Designing a nanobody against a bacterial NIPSNAP domain

The site on this bacterial NIPSNAP domain-containing protein is mostly beta strand, with hydrophobic side chains lying beside charged ones. A binder has to cover the greasy surface while leaving charges and backbone groups with partners or water. All structures and binding effects here are predicted by computation, and none was measured in a laboratory.

Target: MMSNSSRIYEIRIYESPSMVAAKKKVHMFNEGGEIDIFKKTGLKPVFFGEAIAGLDMPNLLYMLAFNNISERDANWQIFIKSPEWAKLSKESFYADTVSSITDIILRPAAFSQI

Starting nanobody: QVQLQESGGGLVQPGGSLTLSCAASGYTGGIRIMGWFRQAPGKENEGVAAILIKSGFATYADSVKGRFTISRDNAKDTVYLRMNSLKPEDTAIYYCASVALEPGGPDFELYWGQGTQVTVSS

Co-folded model of the target and the binder:
């Protein structure tokens, strides 16, 4: 049995309006440096993955870990206000690459830990 | 309450293959995401793969991409992890995980199985 903590997790699923937009959003995360900004601002990825051929059009799924909900809120504010994100989010190459975001905040069941 | 039962672990030689199964029960609705995490001795938990149950959309950690395949059988409420080209560094306890609504509440929880040992050794 894994040890318990008060960690929370956040899963985010992005959909894009076309395959071209999906590839641009994946590029934004990797080559554009978005994952590096996540790490710098305390958004700790547990994993990050892009689509491998499917019928629906989600293009990204990732999970973040936080010690508690207050840390999650604070670190997202640090990310949103960061100069690096301000620059990246305004690049026209990445405009209109996301059509939908599904955001799920989770707590572990009483006997598990990640 | 969601319950997860892993099976299929064991000892395998490097380069070998193994398929893990995770049967789920007690699911109460909402978005369904299932996946696998692993923990090697002395290391933090590592996400391996996840799948959206409705669509079959699958994602993988870079360390297993091209070698592992996650799939689901919706009739049996079961997900599988087919592991090919296994390496000693894949040795770990593999945990099935599922996102589900807590019974009677508005919050999602991440549920875990008891784990199944995979050992890759020459």
């Amino acid at each position: 049995m894994m040890s318990n903590s008060s960690r929370i997790y956040e899963i985010r699923i992005y959909e894009s309006p076309s395959m071209v937009a999906a590839k641009k959003k994946v590029h934004m995360f990797n080559e554009g440096g978005e994952i590096d900004i996540f790490k710098k601002t305390g958004l700790k990825p547990v994993f990050f993955g892009e689509a491998i051929a499917g019928l629906d059009m989600p293009n990204l799924l990732y999970m973040l870990a936080f010690n508690n909900i207050s840390e999650r809120d604070a670190n997202w504010q640090i990310f949103i206000k960061s100069p690096e994100w301000a620059k990246l989010s305004k690049e026209s190459f990445y405009a209109d690459t996301v059509s939908s975001i599904t955001d799920i905040i989770l707590r572990p069941a009483a006997f598990s830990q990640i | 309450q969601v319950q997860l039962q892993e099976s299929g672990g064991g000892l395998v030689q490097p380069g070998g293959s193994l398929t893990l199964s995770c049967a789920a029960s007690g699911y109460t609705g909402g978005i369904r995401i299932m996946g696998w995490f692993r923990q090697a001795p002395g290391k933090e938990n590592e996400g391996v793969a996840a799948i959206l149950i409705k669509s079959g959309f699958a994602t993988y950690a870079d360390s297993v991409k091209g070698r592992f395949t996650i799939s689901r059988d919706n009739a049996k409420d079961t997900v599988y992890l087919r592991m090919n080209s296994l390496k000693p560094e894949d040795t770990a306890i593999y945990y099935c995980a599922s996102v589900a609504l807590e019974p009677g509440g508005p919050d999602f929880e991440l549920y875990w199985g008891q784990g199944t040992q995979v050992t890759v050794s020459s």

Numbering is sequential along each chain, not an antibody scheme. Residues belong to the nanobody unless marked as the target's. Each step is built on and compared with the current lead, initially the starting sequence.

Step 1 makes the replacements I33->W and V99->I, and predicted affinity is lower. In the lead, I33 of CDR1 rests on target I11, and V99 of CDR3 on target L106. The variant has no reliable pose, so crowding by the larger side chains is only a guess.

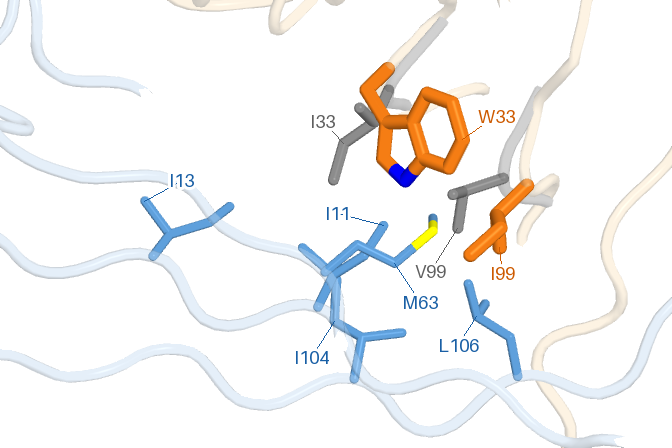
I33->W and V99->I overlaid on the earlier pose near target I11 and L106, with old side chains gray, new ones orange and target residues blue. Each close-up shows one of several predicted models, with close polar atoms joined by dashes; only those that persist from model to model count as bonds in the text.

With V99->N and L110->D, the modelled interaction gets weaker. L110, in CDR3, lies against target Y9 and L106 and forms backbone hydrogen bonds with target R107 and A109. No convincing complex emerges, plausibly because burying polar groups here is costly.

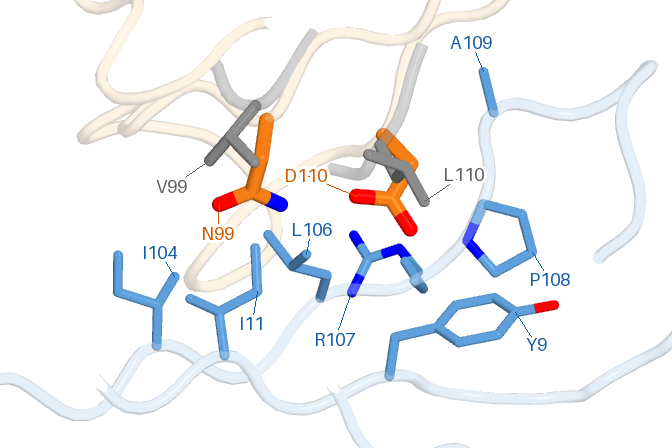
L110->D and V99->N overlaid on the earlier pose near target Y9 and L106.

Next, T59->K with F108->Y is expected to reduce affinity. T59 of CDR2 sits over target G49 and L61, while F108 of CDR3 covers target I104 and L106. The variant's placement is uncertain, and neither replacement can be singled out.

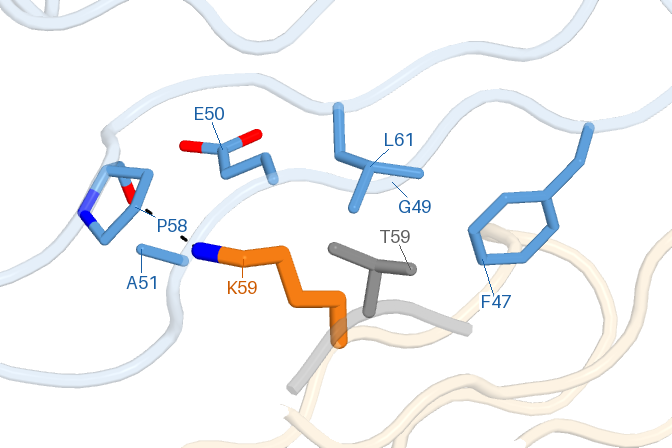
T59->K near target G49 and L61.

The I31->S, F57->Y and L110->W variant is predicted to bind more weakly. I31 has no steady contact, but F57 of CDR2 touches target E50, A51, P58 and L61. Both contacting side chains grow, and no dependable pose shows whether they fit.

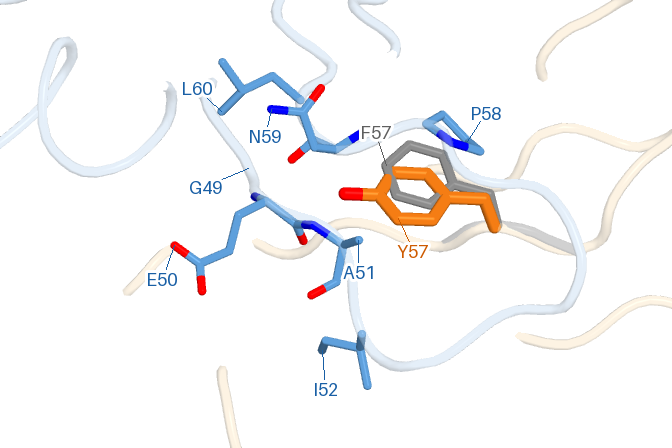
F57->Y overlaid on the earlier pose near target E50, A51 and P58.

Predicted affinity is also lower for F57->Y, V99->I and E109->G. Glycine removes the salt bridge from CDR3's E109 to target R107 and makes the loop more flexible. Without a trustworthy pose, that effect cannot be separated from the other replacements.

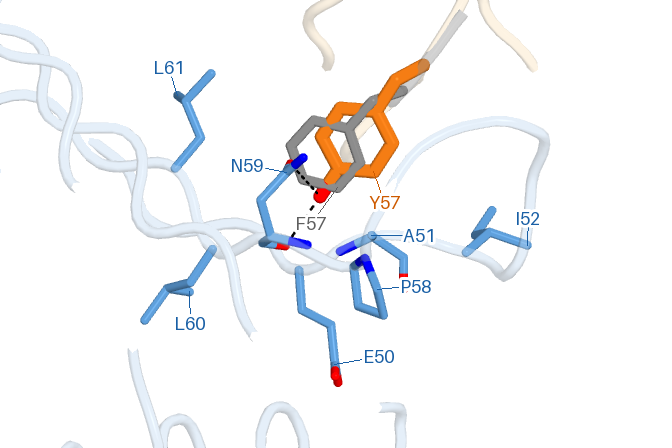
F57->Y near target E50, P58 and L61.

Step 6 combines G30->N and L52->I, and the modelled interaction gets stronger. Position 30 has no steady contact before or after, and I52 in CDR2 meets target I13 as leucine did. Elsewhere, T59 now touches target E50, Y60 forms a backbone hydrogen bond with that residue, and L110 reaches target M63. The nanobody may seat slightly differently, though which replacement does this is unclear. This becomes the current lead.

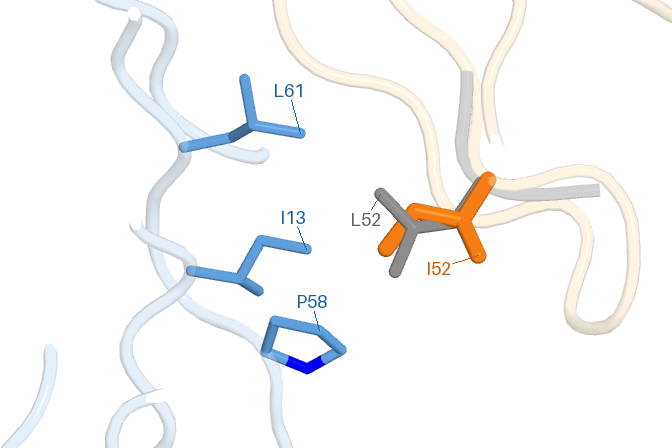
L52->I near target I13, P58 and L61.

For F57->Y, E109->D and L110->F, predicted affinity is much lower. In the lead, F57 now touches target P58 and N59, and E109 only grazes target R107 and A109. The variant has no credible pose; a rigid ring may fit poorly where L110 sat.

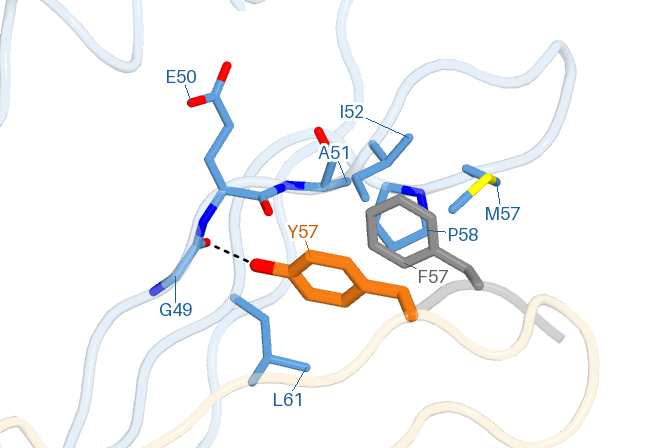
F57->Y near target A51, M57 and P58.

Together, I33->W, V99->T and L110->S are expected to reduce affinity greatly. The old side chains cover target I11, L106, Y9 and M63, and no reliable pose remains. Trading two nonpolar side chains for hydroxyl-bearing ones probably suits that patch badly.

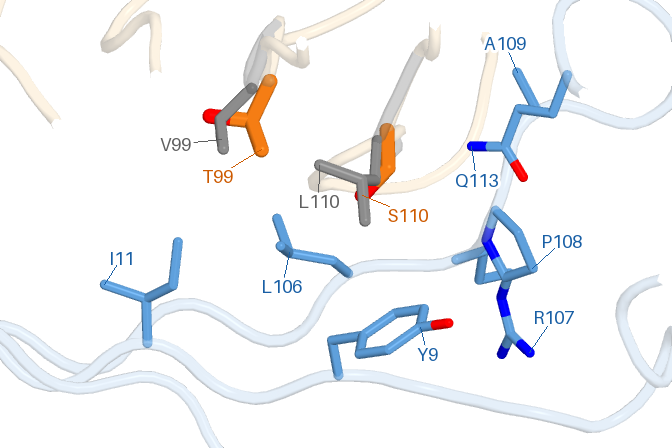
L110->S and V99->T overlaid on the earlier pose near target Y9 and L106.

The pair I33->E and I52->F is predicted to bind far more weakly. The isoleucines rested on target I11 and I13, and a charge and a bulky ring could each disturb that match. The model cannot place this variant with confidence.

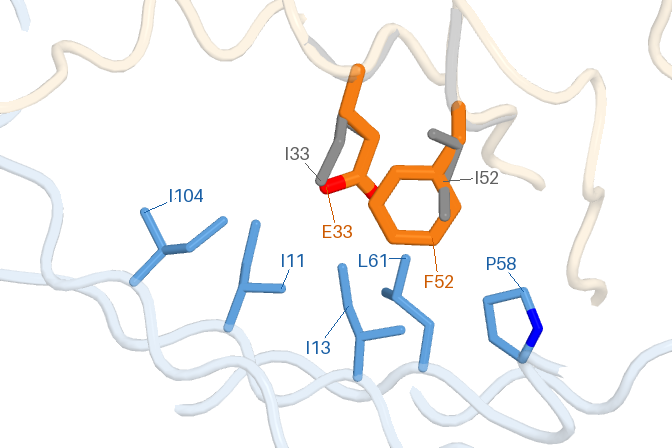
I52->F and I33->E overlaid on the earlier pose near target I11 and I13.

With F57->H, T59->I and L110->Q, the modelled interaction gets much weaker. Two hydrophobic contact residues turn polar, while T59, beside target G49, E50 and A51, loses its hydroxyl. No firm pose is available to tell these effects apart.

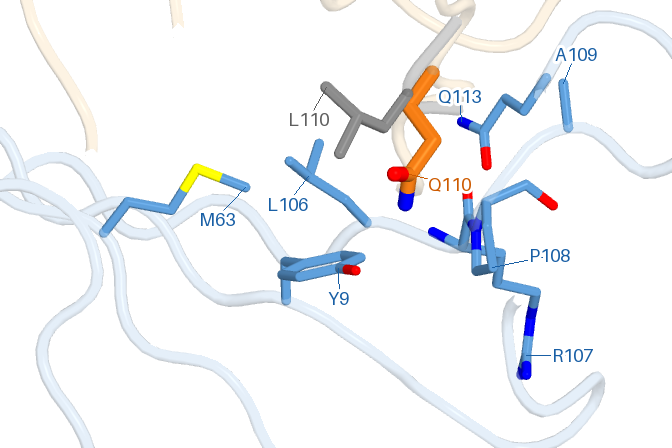
L110->Q overlaid on the earlier pose near target Y9, M63 and L106.

Step 11 brings T59->K, E109->Y and L110->V, and predicted affinity is far lower. Valine may be too short to span target Y9, M63 and L106 as leucine does, and lysine may crowd the strand at target G49. The pose is too uncertain to confirm either.

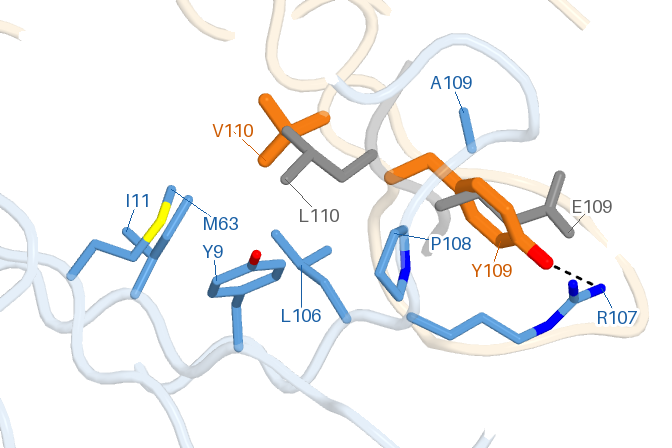
L110->V and E109->Y near target Y9, L106 and R107.

A large reduction in affinity is expected from F57->Y, V99->P and Y111->N. Proline could distort CDR3 where V99 meets target L106, and asparagine removes the ring lying on target A109. Again, no dependable complex is found.

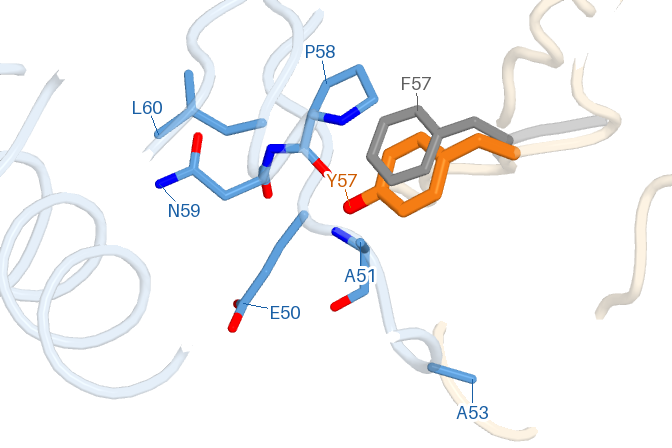
F57->Y overlaid on the earlier pose near target P58 and N59.

The G29->D, D107->E and E109->L variant is predicted to bind more tightly. Position 29 stays without steady contact. D107 hardly reached target R107, whereas the longer E107 forms a salt bridge with it. L109 settles against target R107 and A109, which glutamate only brushed. An arginine offers both a charged tip and a nonpolar stem, and this pair plausibly serves both. All three replacements enter the current lead.

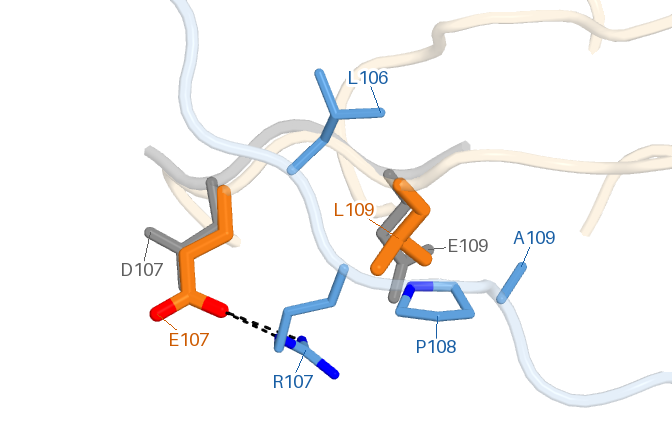
E109->L and D107->E near target R107 and A109.

After F108->L, L109->E and L110->Y, predicted affinity is much lower. L108 keeps target I104 but loses target L106 and the backbone hydrogen bond F108 had been making to target R107. E109 touches only target A109. Y110 retains the backbone pairing and adds a hydrogen bond to the backbone of target R7, but gives up target M63, and I52 leaves target I13. New contacts elsewhere apparently cannot offset the lost packing.

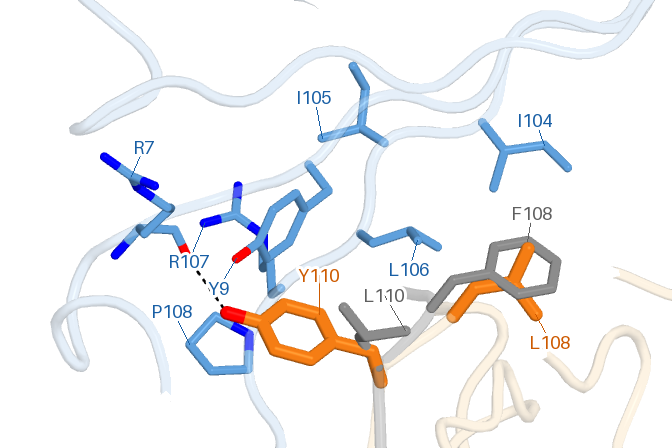
L110->Y and F108->L near target R7, Y9, I104 and L106.

The modelled interaction gets far weaker with A50->S and L109->Y. A50 of CDR2 lies on target F47, where a hydroxyl might lack a partner, and tyrosine may overfill L109's place beside target R107 and A109. No reliable pose settles the matter.

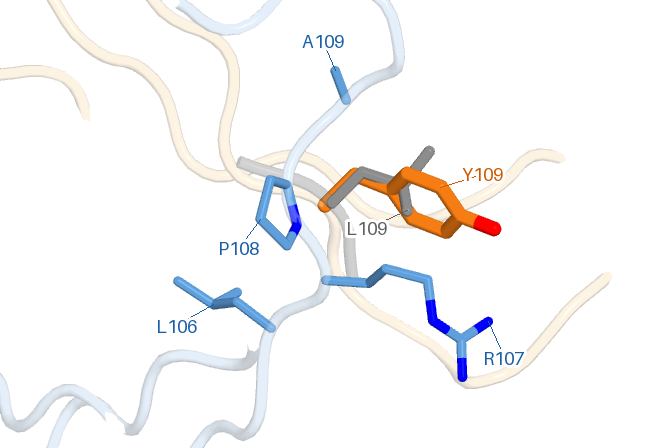
L109->Y near target R107 and A109.

Step 16, with F57->Y, F108->N and L110->F, is expected to reduce affinity sharply. None of the new residues keeps a steady target contact. The hold on target P58 and its neighbors disappears along with CDR3's backbone pairing, suggesting that the binding arrangement itself is lost.

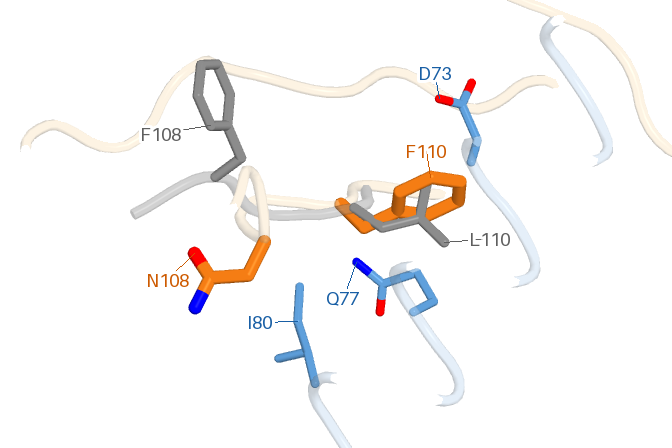
L110->F and F108->N with the old binder overlaid on the new pose, showing target D73, Q77 and I80.

For F57->L, F108->T and L110->M, binding is predicted to be much weaker. M110 preserves leucine's contacts. T108 still touches target I104 and L106 but loses the backbone bond to target R107, and L57 keeps target A51 and P58 while losing target M57 and N59. Removing the two rings is the likelier cause.

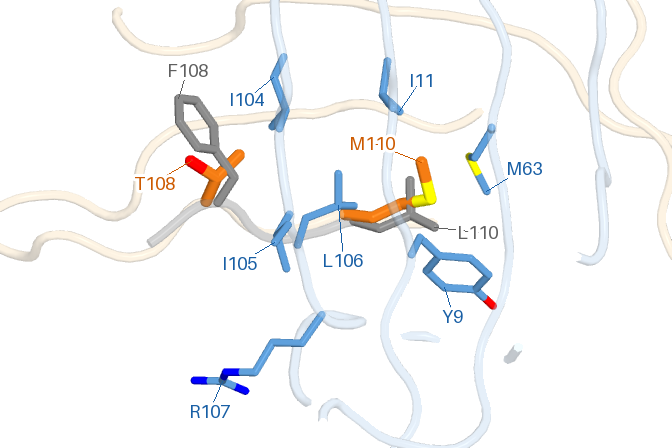
L110->M and F108->T near target Y9, M63, I104 and L106.

With P106->R, E107->D and F108->Y, predicted affinity is higher. Position 106 has no steady contact either way. D107 keeps the salt bridge and also lies against target R107, while Y108 retains phenylalanine's packing and backbone bond. These contacts explain little of the gain; removing proline may let the loop adjust. This becomes the current lead, with replacement F108->Y faring differently than it did alongside T59->K.

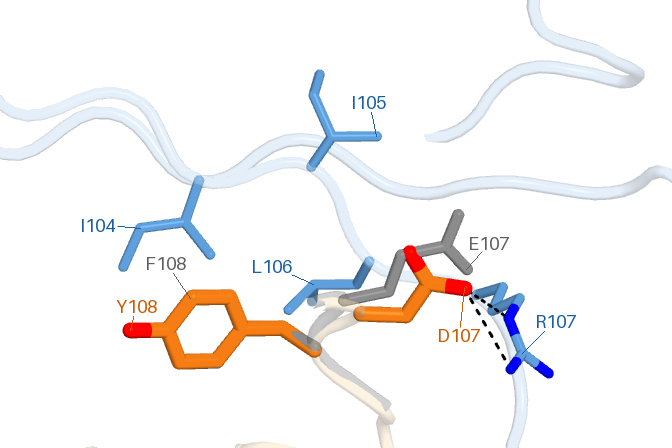
F108->Y and E107->D near target I104, L106 and R107.

Replacing F57->L, Y108->L and L109->T makes the modelled interaction weaker. L57 retains only target P58, L108 only target I104, and T109 only target A109. The backbone bond from position 108 to target R107 goes, as do the salt bridges from E102 and D107. Although F37 gains target F47 and W112 gains target M2, the smaller side chains seem to loosen the grip around that arginine.

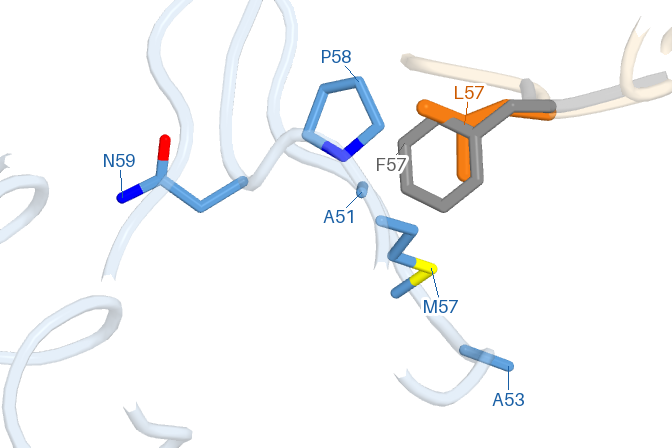
F57->L near target A51, M57 and P58.

The best design overall comes from step 18 and carries G29->D, G30->N, L52->I, P106->R, F108->Y and E109->L. It is predicted to bind far more tightly than the start, with moderate confidence in its interface.

Final nanobody: QVQLQESGGGLVQPGGSLTLSCAASGYTDNIRIMGWFRQAPGKENEGVAAIIIKSGFATYADSVKGRFTISRDNAKDTVYLRMNSLKPEDTAIYYCASVALEPGGRDYLLYWGQGTQVTVSS

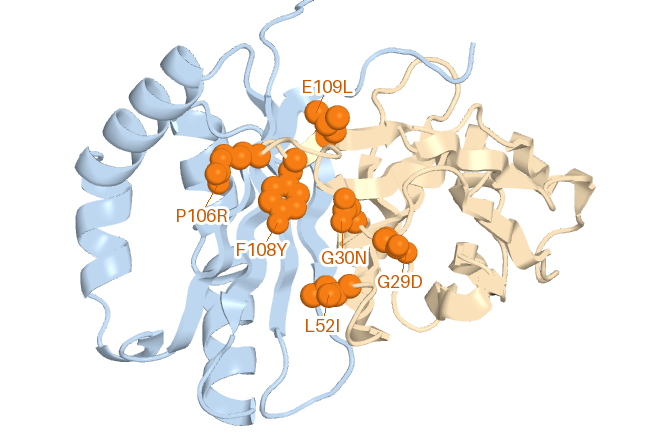
The final complex, with the target pale blue, the nanobody pale orange and side chains differing from the start as orange spheres.

For this target, the predictions favor a CDR3 whose backbone pairs with target R107 and A109 through positions 108 and 110. They favor an aromatic ring at 108 over target I104 and L106, leucine at 109 along target R107, and leucine at 110 against target Y9, M63 and L106. Acidic residues at 102 and 107 complement the charge of target R107.

Across the rest of the face, the favored design has aliphatic I33, I52 and V99 on target I11, I13 and L106, small A50 on target F47, and F57 by target P58. T59 and the backbone of Y60 meet target E50, while framework E44 and K65 form salt bridges with target K44 and E50.

The predictions argue against charges or polar groups in place of the aliphatic contacts, against losing the ring at 108, and against replacing F57 or L110. Every step changed several residues, so these preferences come from combinations rather than isolated effects.